# Side-chain swaps in a minibinder against a nucleoid-associated protein

A phenylalanine, flanked along its helix by small alanine and threonine side chains, lay at the centre of the site on the target, a nucleoid-associated protein from Rhodymeniophycidae. A second helical stretch added methionines, a leucine and another aromatic ring. No experiments informed this work, and all structures and binding outcomes were computational predictions.

Target sequence: MDAMKKAQEFTSVAKDLQEQLKNTEIEASVRDGQVTVVMTAQQVPVSVTVSDELVAMGSDEVSKAVTEGVIAAHGKSSEYMKEKMGSLTKDFGIPQPPMQ

Starting binder sequence: SEEIEEVVEGFKEMLKAGLDLNPKMAQIAVALAKKLYEEYKEEFELDEEEIEELKELFTEALEEAVDEMGEKYGVDDEDTEEAKEILEEFKNE

Modelled complex:
Amino acid sequence: MDAMKKAQEFTSVAKDLQEQLKNTEIEASVRDGQVTVVMTAQQVPVSVTVSDELVAMGSDEVSKAVTEGVIAAHGKSSEYMKEKMGSLTKDFGIPQPPMQ
Amino acid sequence: SEEIEEVVEGFKEMLKAGLDLNPKMAQIAVALAKKLYEEYKEEFELDEEEIEELKELFTEALEEAVDEMGEKYGVDDEDTEEAKEILEEFKNE
């Protein structure tokens, strides 16, 4: 496969992947569902919901629980993206560095 | 030449596609572009003037991509810094 064909193939796959990631929503819940955070697969926040039960526990507990939820959603979103991008780098002969 | 300009435009599209994903994929696209530049040179019998034109246009494309990485992801971003290193190697080869 010539160099230009490889470049065009990367471009096509990358554009399709970008569209997929933008339209994929990742959900994480913590505290038995008292906080639910949704992010896109590109780690763009979509929503955060907090239960009335958690609100009644006070702002300090709400803040801690939301932080836990954001971390969890970000982790899931990052793993999803890493999985989807792994085949792209393998197909073009460039090892993907760890995403840390 | 028109042929070399079209080839470079194809590599610019590849760089843009990587840039649009995230900083890591942008850096990988820069590394891939450098690799494919060498493969393109090996595939075709280019004279010295054509090689100079290809190198000049390709350097401009890489510089633009690295500049956009700095603007979008930050000049201190690790992937932007690695892309800058690849660009400097390319310019010195």

The 93-residue binder met the site with helices 1 and 2. Its M14, M25, A29 and L32 surrounded target F10, its D20 and L21 lay near target Q18, and its E39 paired with target K6. Each round altered the running best, initially the starting design. Below, residues belong to the binder unless marked as the target's.

Round 1. A29→I and Y40→K, both in helix 2, greatly reduced predicted binding. A29 had rested on target F10, and Y40 had grazed target A3. The variant could not be placed reliably, so crowding by isoleucine could not be distinguished from an effect of the new charge.

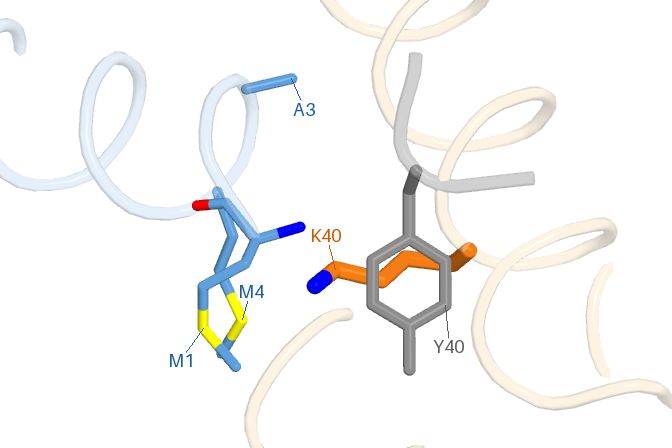
Y40→K near target M1, A3 and M4, with the old side chain in gray, the new one in orange and target residues in blue. These views use one predicted model apiece and draw its polar contacts as dashes; some don't hold up in repeat predictions, and the text doesn't count them.

Round 2. With L21→M in helix 1 and E39→V in helix 2, predicted binding was reduced. Methionine kept leucine's contacts with target A14, L17 and Q18 but lost target M85. Valine gave up the salt bridge to target K6, and nearby E43 lost its hold on target D2 and A3. Either swap could have been responsible.

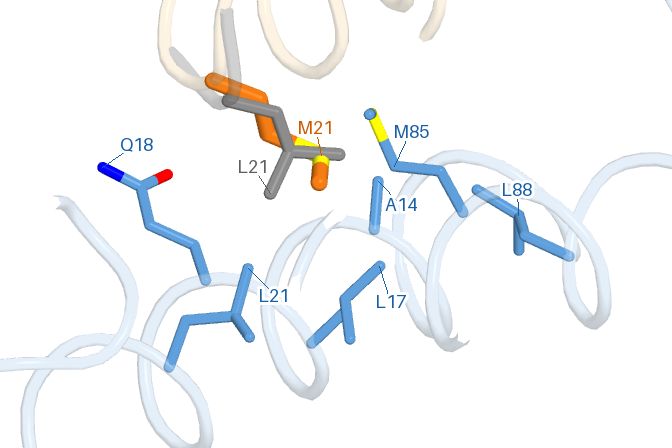
L21→M among target A14, L17, Q18 and M85.

Round 3. M25→G, early in helix 2, improved predicted binding. Methionine had lain against target F10, M85, L88 and T89, whereas glycine only brushed target F10 and M85. The backbones of D20 and L21 gained hydrogen bonds to target Q42, and N22 reached target M81, although M14's bond to target T11 and the packing of I28 and L32 against target I94 were lost. Removing bulk may have let the turn between the helices settle more favorably. The variant became the running best.

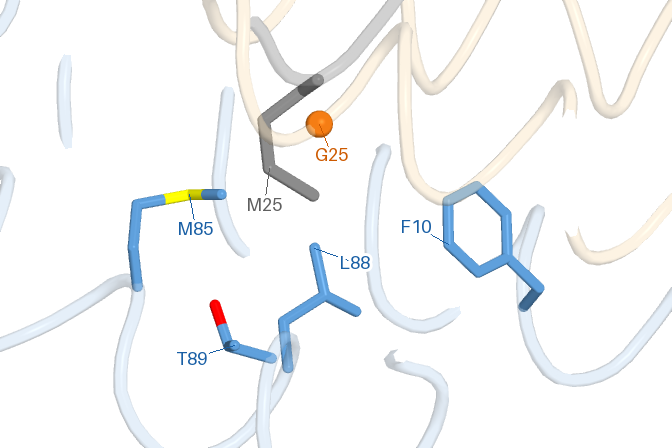
M25→G facing target F10, M85, L88 and T89.

Round 4. After E39→F in helix 2, predicted binding was sharply reduced. No dependable model of the complex emerged. A neutral ring cannot replace glutamate's salt bridge to target K6, a plausible cost that also fitted the valine result in round 2.

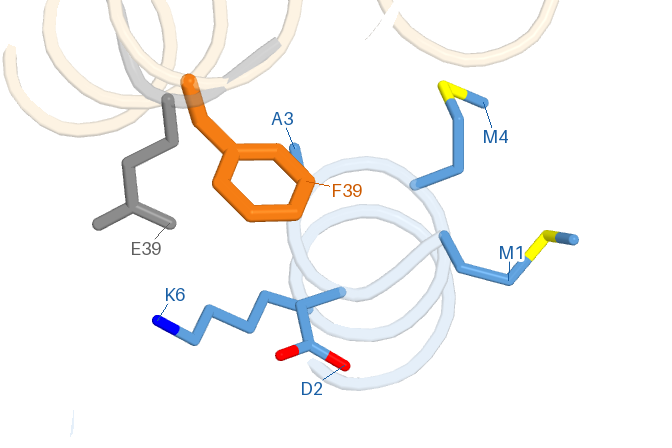
E39→F, laid onto the earlier design's pose, near target D2, A3 and K6.

Round 5. The helix 1 swap A17→W left predicted binding much reduced. Alanine's methyl group had sat against target T11. Tryptophan was probably too large for so close an approach, though the variant's placement was too uncertain to show a clash.

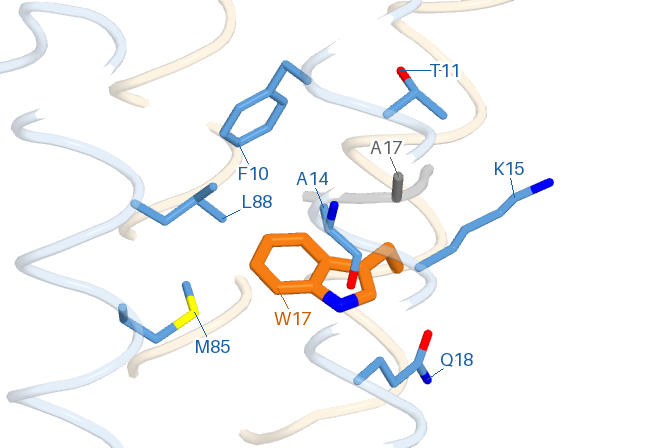
A17→W beside target T11, A14 and K15.

Round 6. G18→W, one position further along, greatly reduced predicted binding. Glycine had made only glancing contact with target F10, and the variant had no convincing bound arrangement. The absence of a side chain may have been what left room for the target's ring.

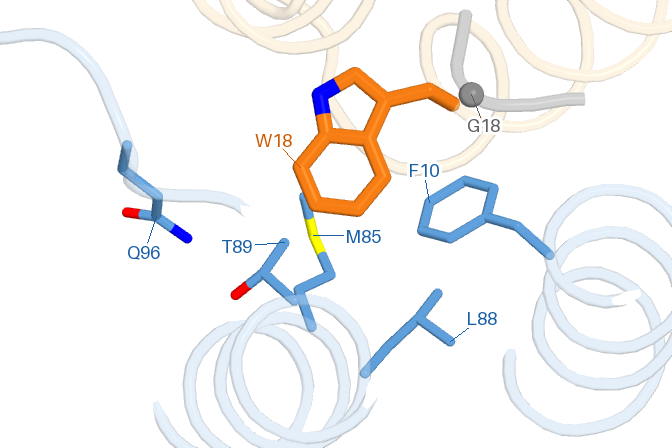
G18→W with target F10, M85, L88 and T89.

Round 7. With D20→Q, near the end of helix 1, predicted binding was strongly reduced. The D20 backbone had hydrogen-bonded to target Q18 and Q42, but glutamine scarcely reached target Q18. L21 also lost its bond to target Q42, and helix 2 contacts shifted around target G93 and I94. Because the lost bonds involved the binder's backbone, the side chain presumably acted indirectly, through local geometry.

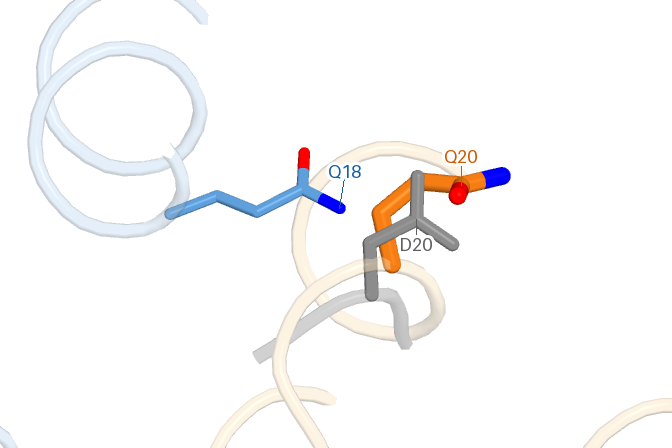
D20→Q next to target Q18.

Round 8. G10→Y and M14→Y together reduced predicted binding by a wide margin. In helix 1, G10 had skimmed target M4 while M14 covered target A7 and F10. Adding these rings may have overfilled that face, but no trustworthy pose was obtained and neither swap was tested alone.

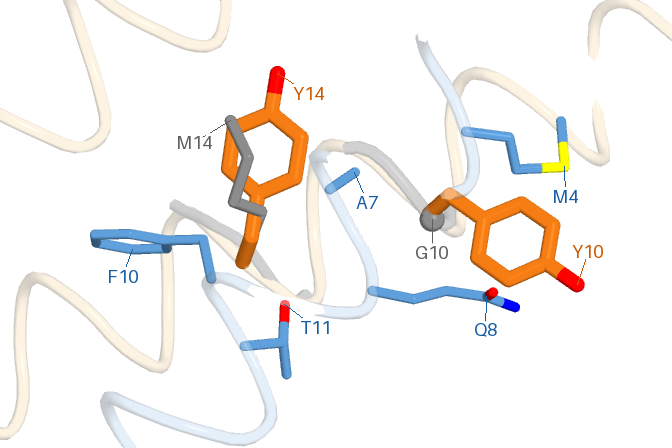
G10→Y and M14→Y opposite target M4, A7, F10 and T11.

Round 9. A29→Y in helix 2 reduced predicted binding. Tyrosine kept alanine's contact with target F10 and added target I94, which I28 and L32 also regained. However, the binder shifted, losing the hydrogen bonds to target Q42 and N22's contact with target M81. The extra packing apparently came at the expense of the fit at the turn.

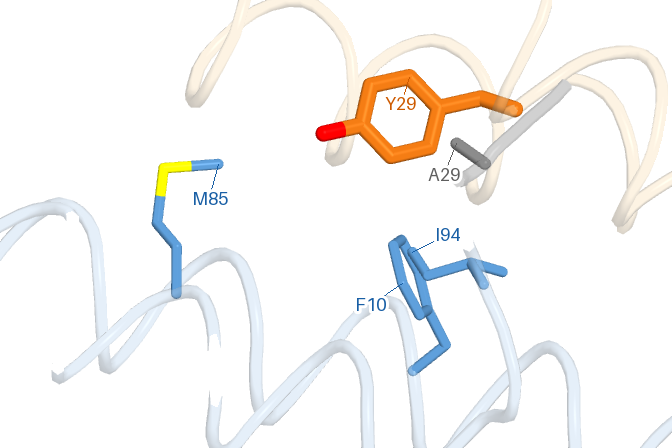
A29→Y among target F10, M85 and I94.

Round 10. When L32→M was made in helix 2, predicted binding was reduced. Leucine had bridged target F10 and F92, whereas methionine touched only the latter, and I28 lost target F92 and G93. The branched side chain seemed to fill the space between the rings better than the flexible, linear one.

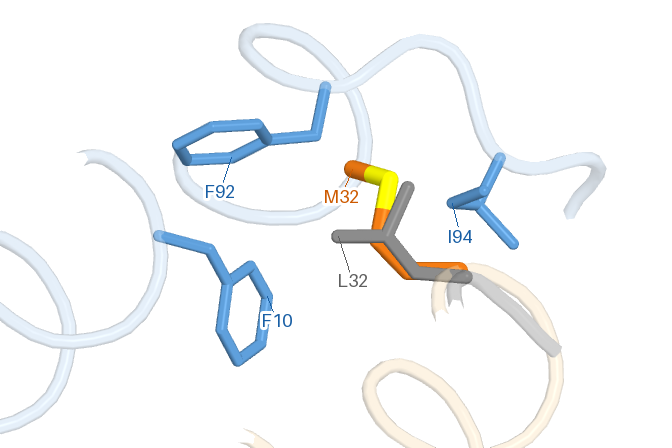
L32→M near target F10, F92 and I94.

Round 11. Pairing L21→W with Y40→W severely reduced predicted binding. L21 had nestled among target A14, L17, Q18 and M85, while Y40 lay at the margin by target A3. Overfilling the leucine's pocket was a reasonable explanation, but the complex was too uncertain to apportion the loss.

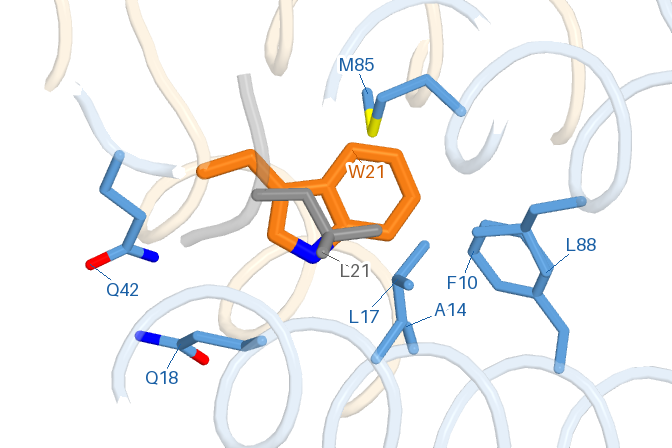
L21→W with target A14, L17, Q18, Q42 and M85.

Round 12. With V7→A and G10→T in helix 1, predicted binding was improved. Alanine kept valine's contact with target M4, and threonine packed against that methionine where glycine had hardly reached it. Y40 also engaged target M4, and the M14 backbone recovered its hydrogen bond to target T11. Redistributing bulk may have seated the helix better, though neither swap could be credited separately. Both joined G25 in the running best.

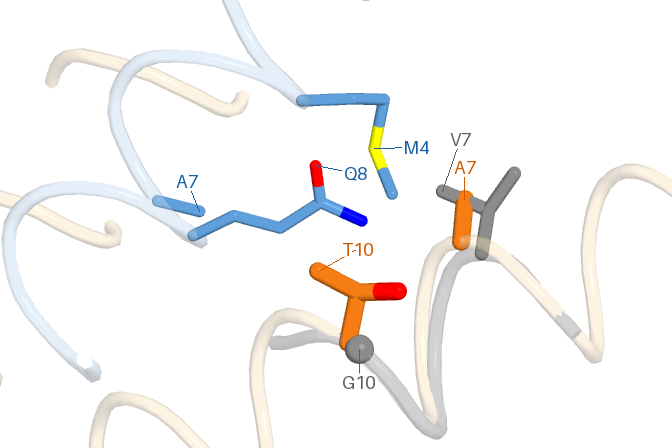
V7→A and G10→T beside target M4, A7 and Q8.

Round 13. D20→N left predicted binding essentially unchanged. Asparagine, close to aspartate in size and shape, preserved the backbone hydrogen bonds to target Q18 and Q42. Set against glutamine in round 7, this suggested that shape mattered more than charge. The running best retained D20.

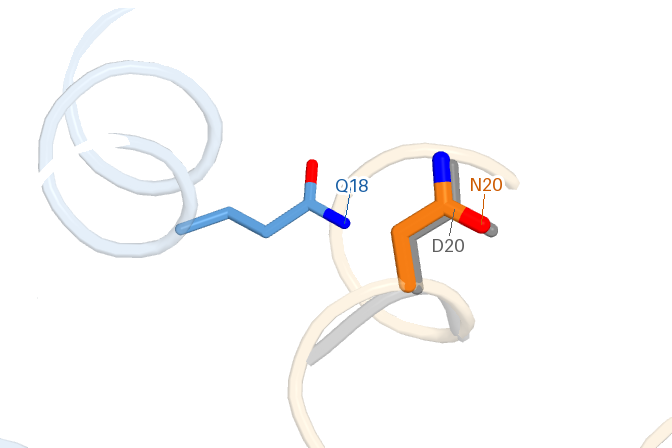
D20→N next to target Q18.

Round 14. Following M14→L in helix 1 and K24→P at the start of helix 2, predicted binding was reduced. Leucine still covered target A7 and F10 but lacked the backbone bond to target T11, while proline, like lysine, merely grazed target M85. Binder A7 lost target M4, F11 lost target A7, and I28 lost target T89. Either swap might have caused this scattered loosening.

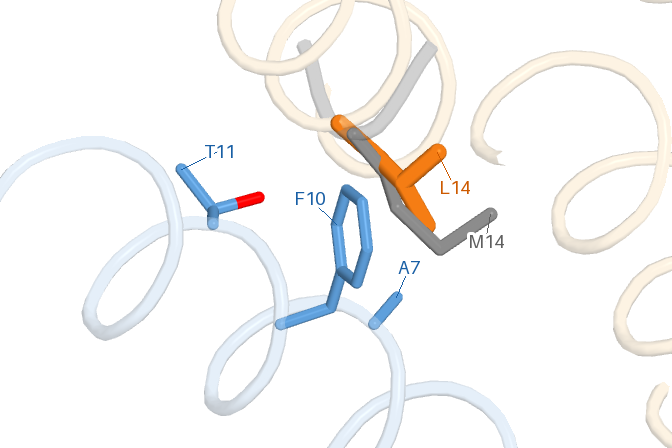
M14→L facing target A7, F10 and T11.

Round 15. D20→T reduced predicted binding. Threonine leaned on target Q18, but the backbone bonds from this position disappeared, as did L21's bond to target Q42. Branching close to the backbone may have disturbed a conformation that aspartate and asparagine both supported.

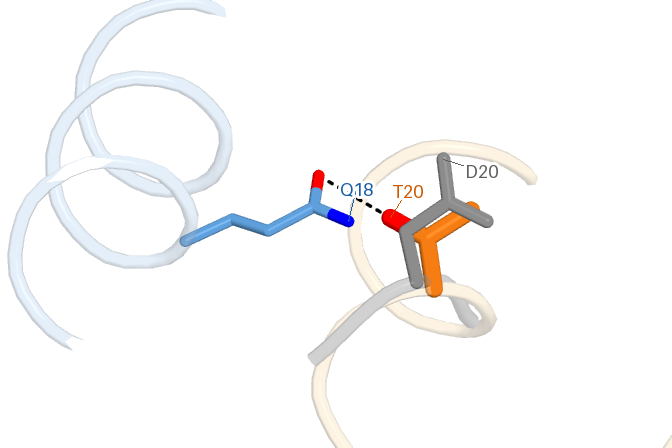
D20→T alongside target Q18.

Round 16. With L21→N in helix 1 and L36→K in helix 2, predicted binding was heavily reduced. L21 had occupied the pocket by target L17 and M85, and L36 had lain across target A3, K6 and A7. The variant found no reliable placement. Both swaps put polar groups on largely nonpolar patches, and the lysine may also have repelled target K6.

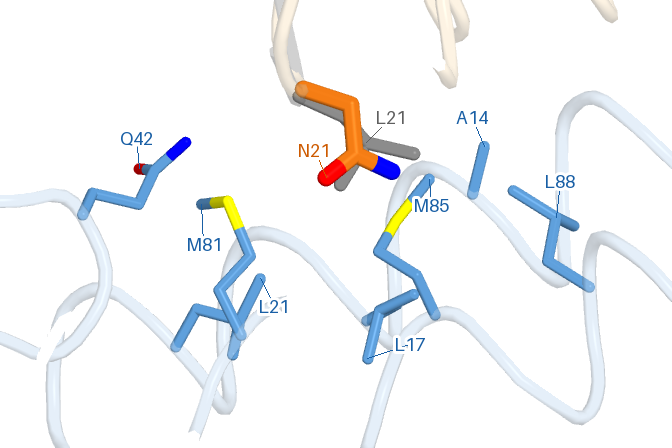
L21→N, laid onto the earlier design's pose, near target A14, L17, Q42 and M85.

Round 17. The combination of D20→E and A31→R reduced predicted binding. Glutamate kept the backbone bond to target Q18 but not that to target Q42. In helix 2, arginine reached target I94, where alanine had made no consistent contact. The result fitted a preference for aspartate's shape at position 20, although arginine's share was unknown.

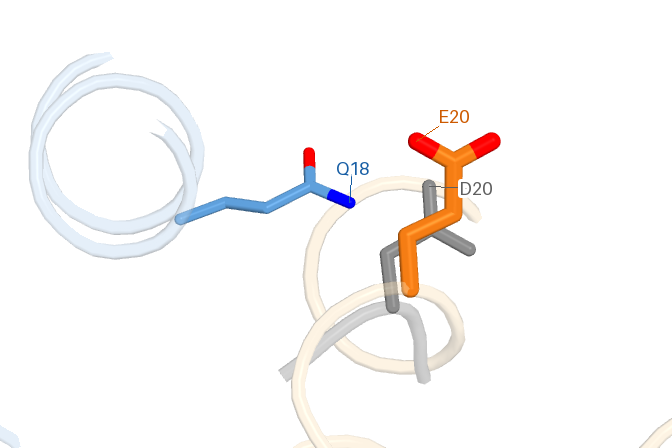
D20→E next to target Q18.

Round 18. After M14→V and I28→A, predicted binding was reduced. Valine held target A7 and F10 but lost the backbone bond to target T11. I28 had spanned target F10, T89 and F92 from helix 2, whereas alanine met only target P97, and A29 also left target F10. The smaller side chains probably underfilled the centre of the interface.

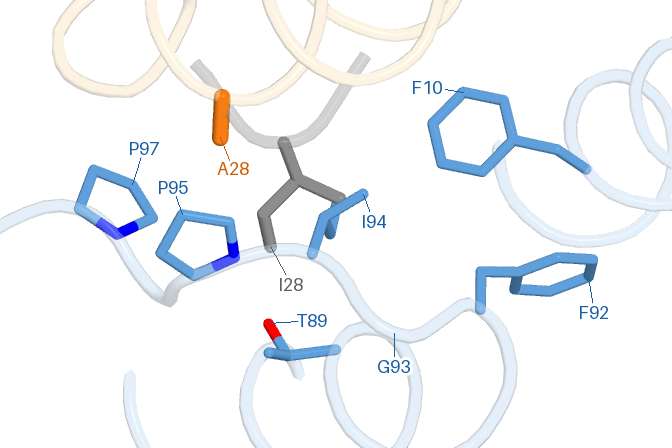
I28→A among target F10, T89, F92 and P97.

Round 19. With F11→L and M14→L in helix 1, predicted binding was about the same. Position 11 lost target M4 and A7, and position 14 kept its packing but not its bond to target T11. Binder A7 and T10 also left target M4, and L32 left target F92. New contacts from L36 to target M4 and from E39 to target A3 may have compensated, though the contacts did not fully explain the result. Neither swap was kept.

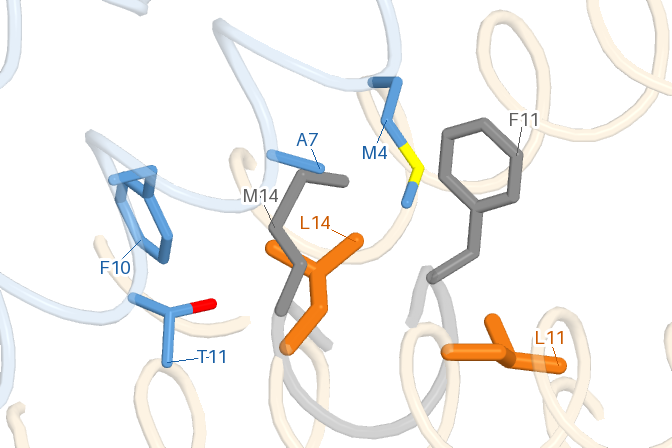
F11→L and M14→L opposite target M4, A7, F10 and T11.

The best design overall came from round 12 and carried V7→A, G10→T and M25→G. Its predicted binding was greatly improved over the start, and its interface was modelled with confidence.

Final binder sequence: SEEIEEAVETFKEMLKAGLDLNPKGAQIAVALAKKLYEEYKEEFELDEEEIEELKELFTEALEEAVDEMGEKYGVDDEDTEEAKEILEEFKNE

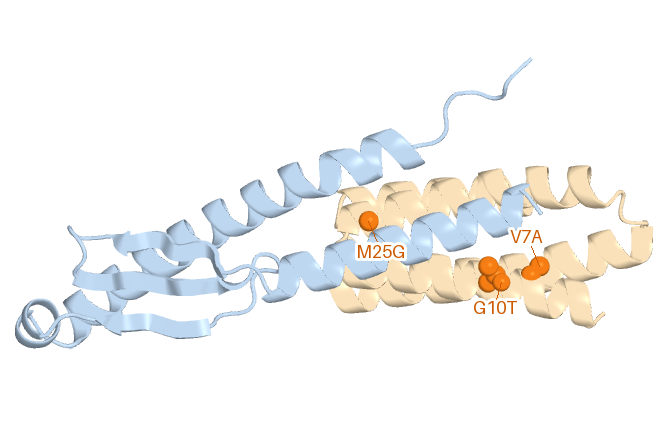
The whole final complex, with the target in pale blue, the binder in pale orange and side chains that differ from the start as orange spheres.

Taken together, the predictions favored a closely fitted nonpolar surface around target F10, formed by M14, I28, A29 and L32, with the branched I28 and L32 also reaching target F92. They favored leucines on either side, at position 21 against target L17 and M85 and at position 36 against target A3 and A7. Around target M4 they preferred alanine at 7 paired with threonine at 10, supported by F11 and Y40, although leucines at 11 and 14 were tolerated together.

At the edges, the predictions favored aspartate or asparagine at 20, preserving backbone bonds to target Q18 and Q42, and glutamate at 39 opposite target K6. Positions 17, 18, 25 and 29 did best with alanine or glycine. The changes to avoid, by these predictions, were large aromatic rings at 17, 18 or 29, a longer side chain or threonine at 20, a nonpolar residue at 39 and, on the evidence of paired swaps, shrinking the central hydrophobic side chains or making the flanking leucines polar.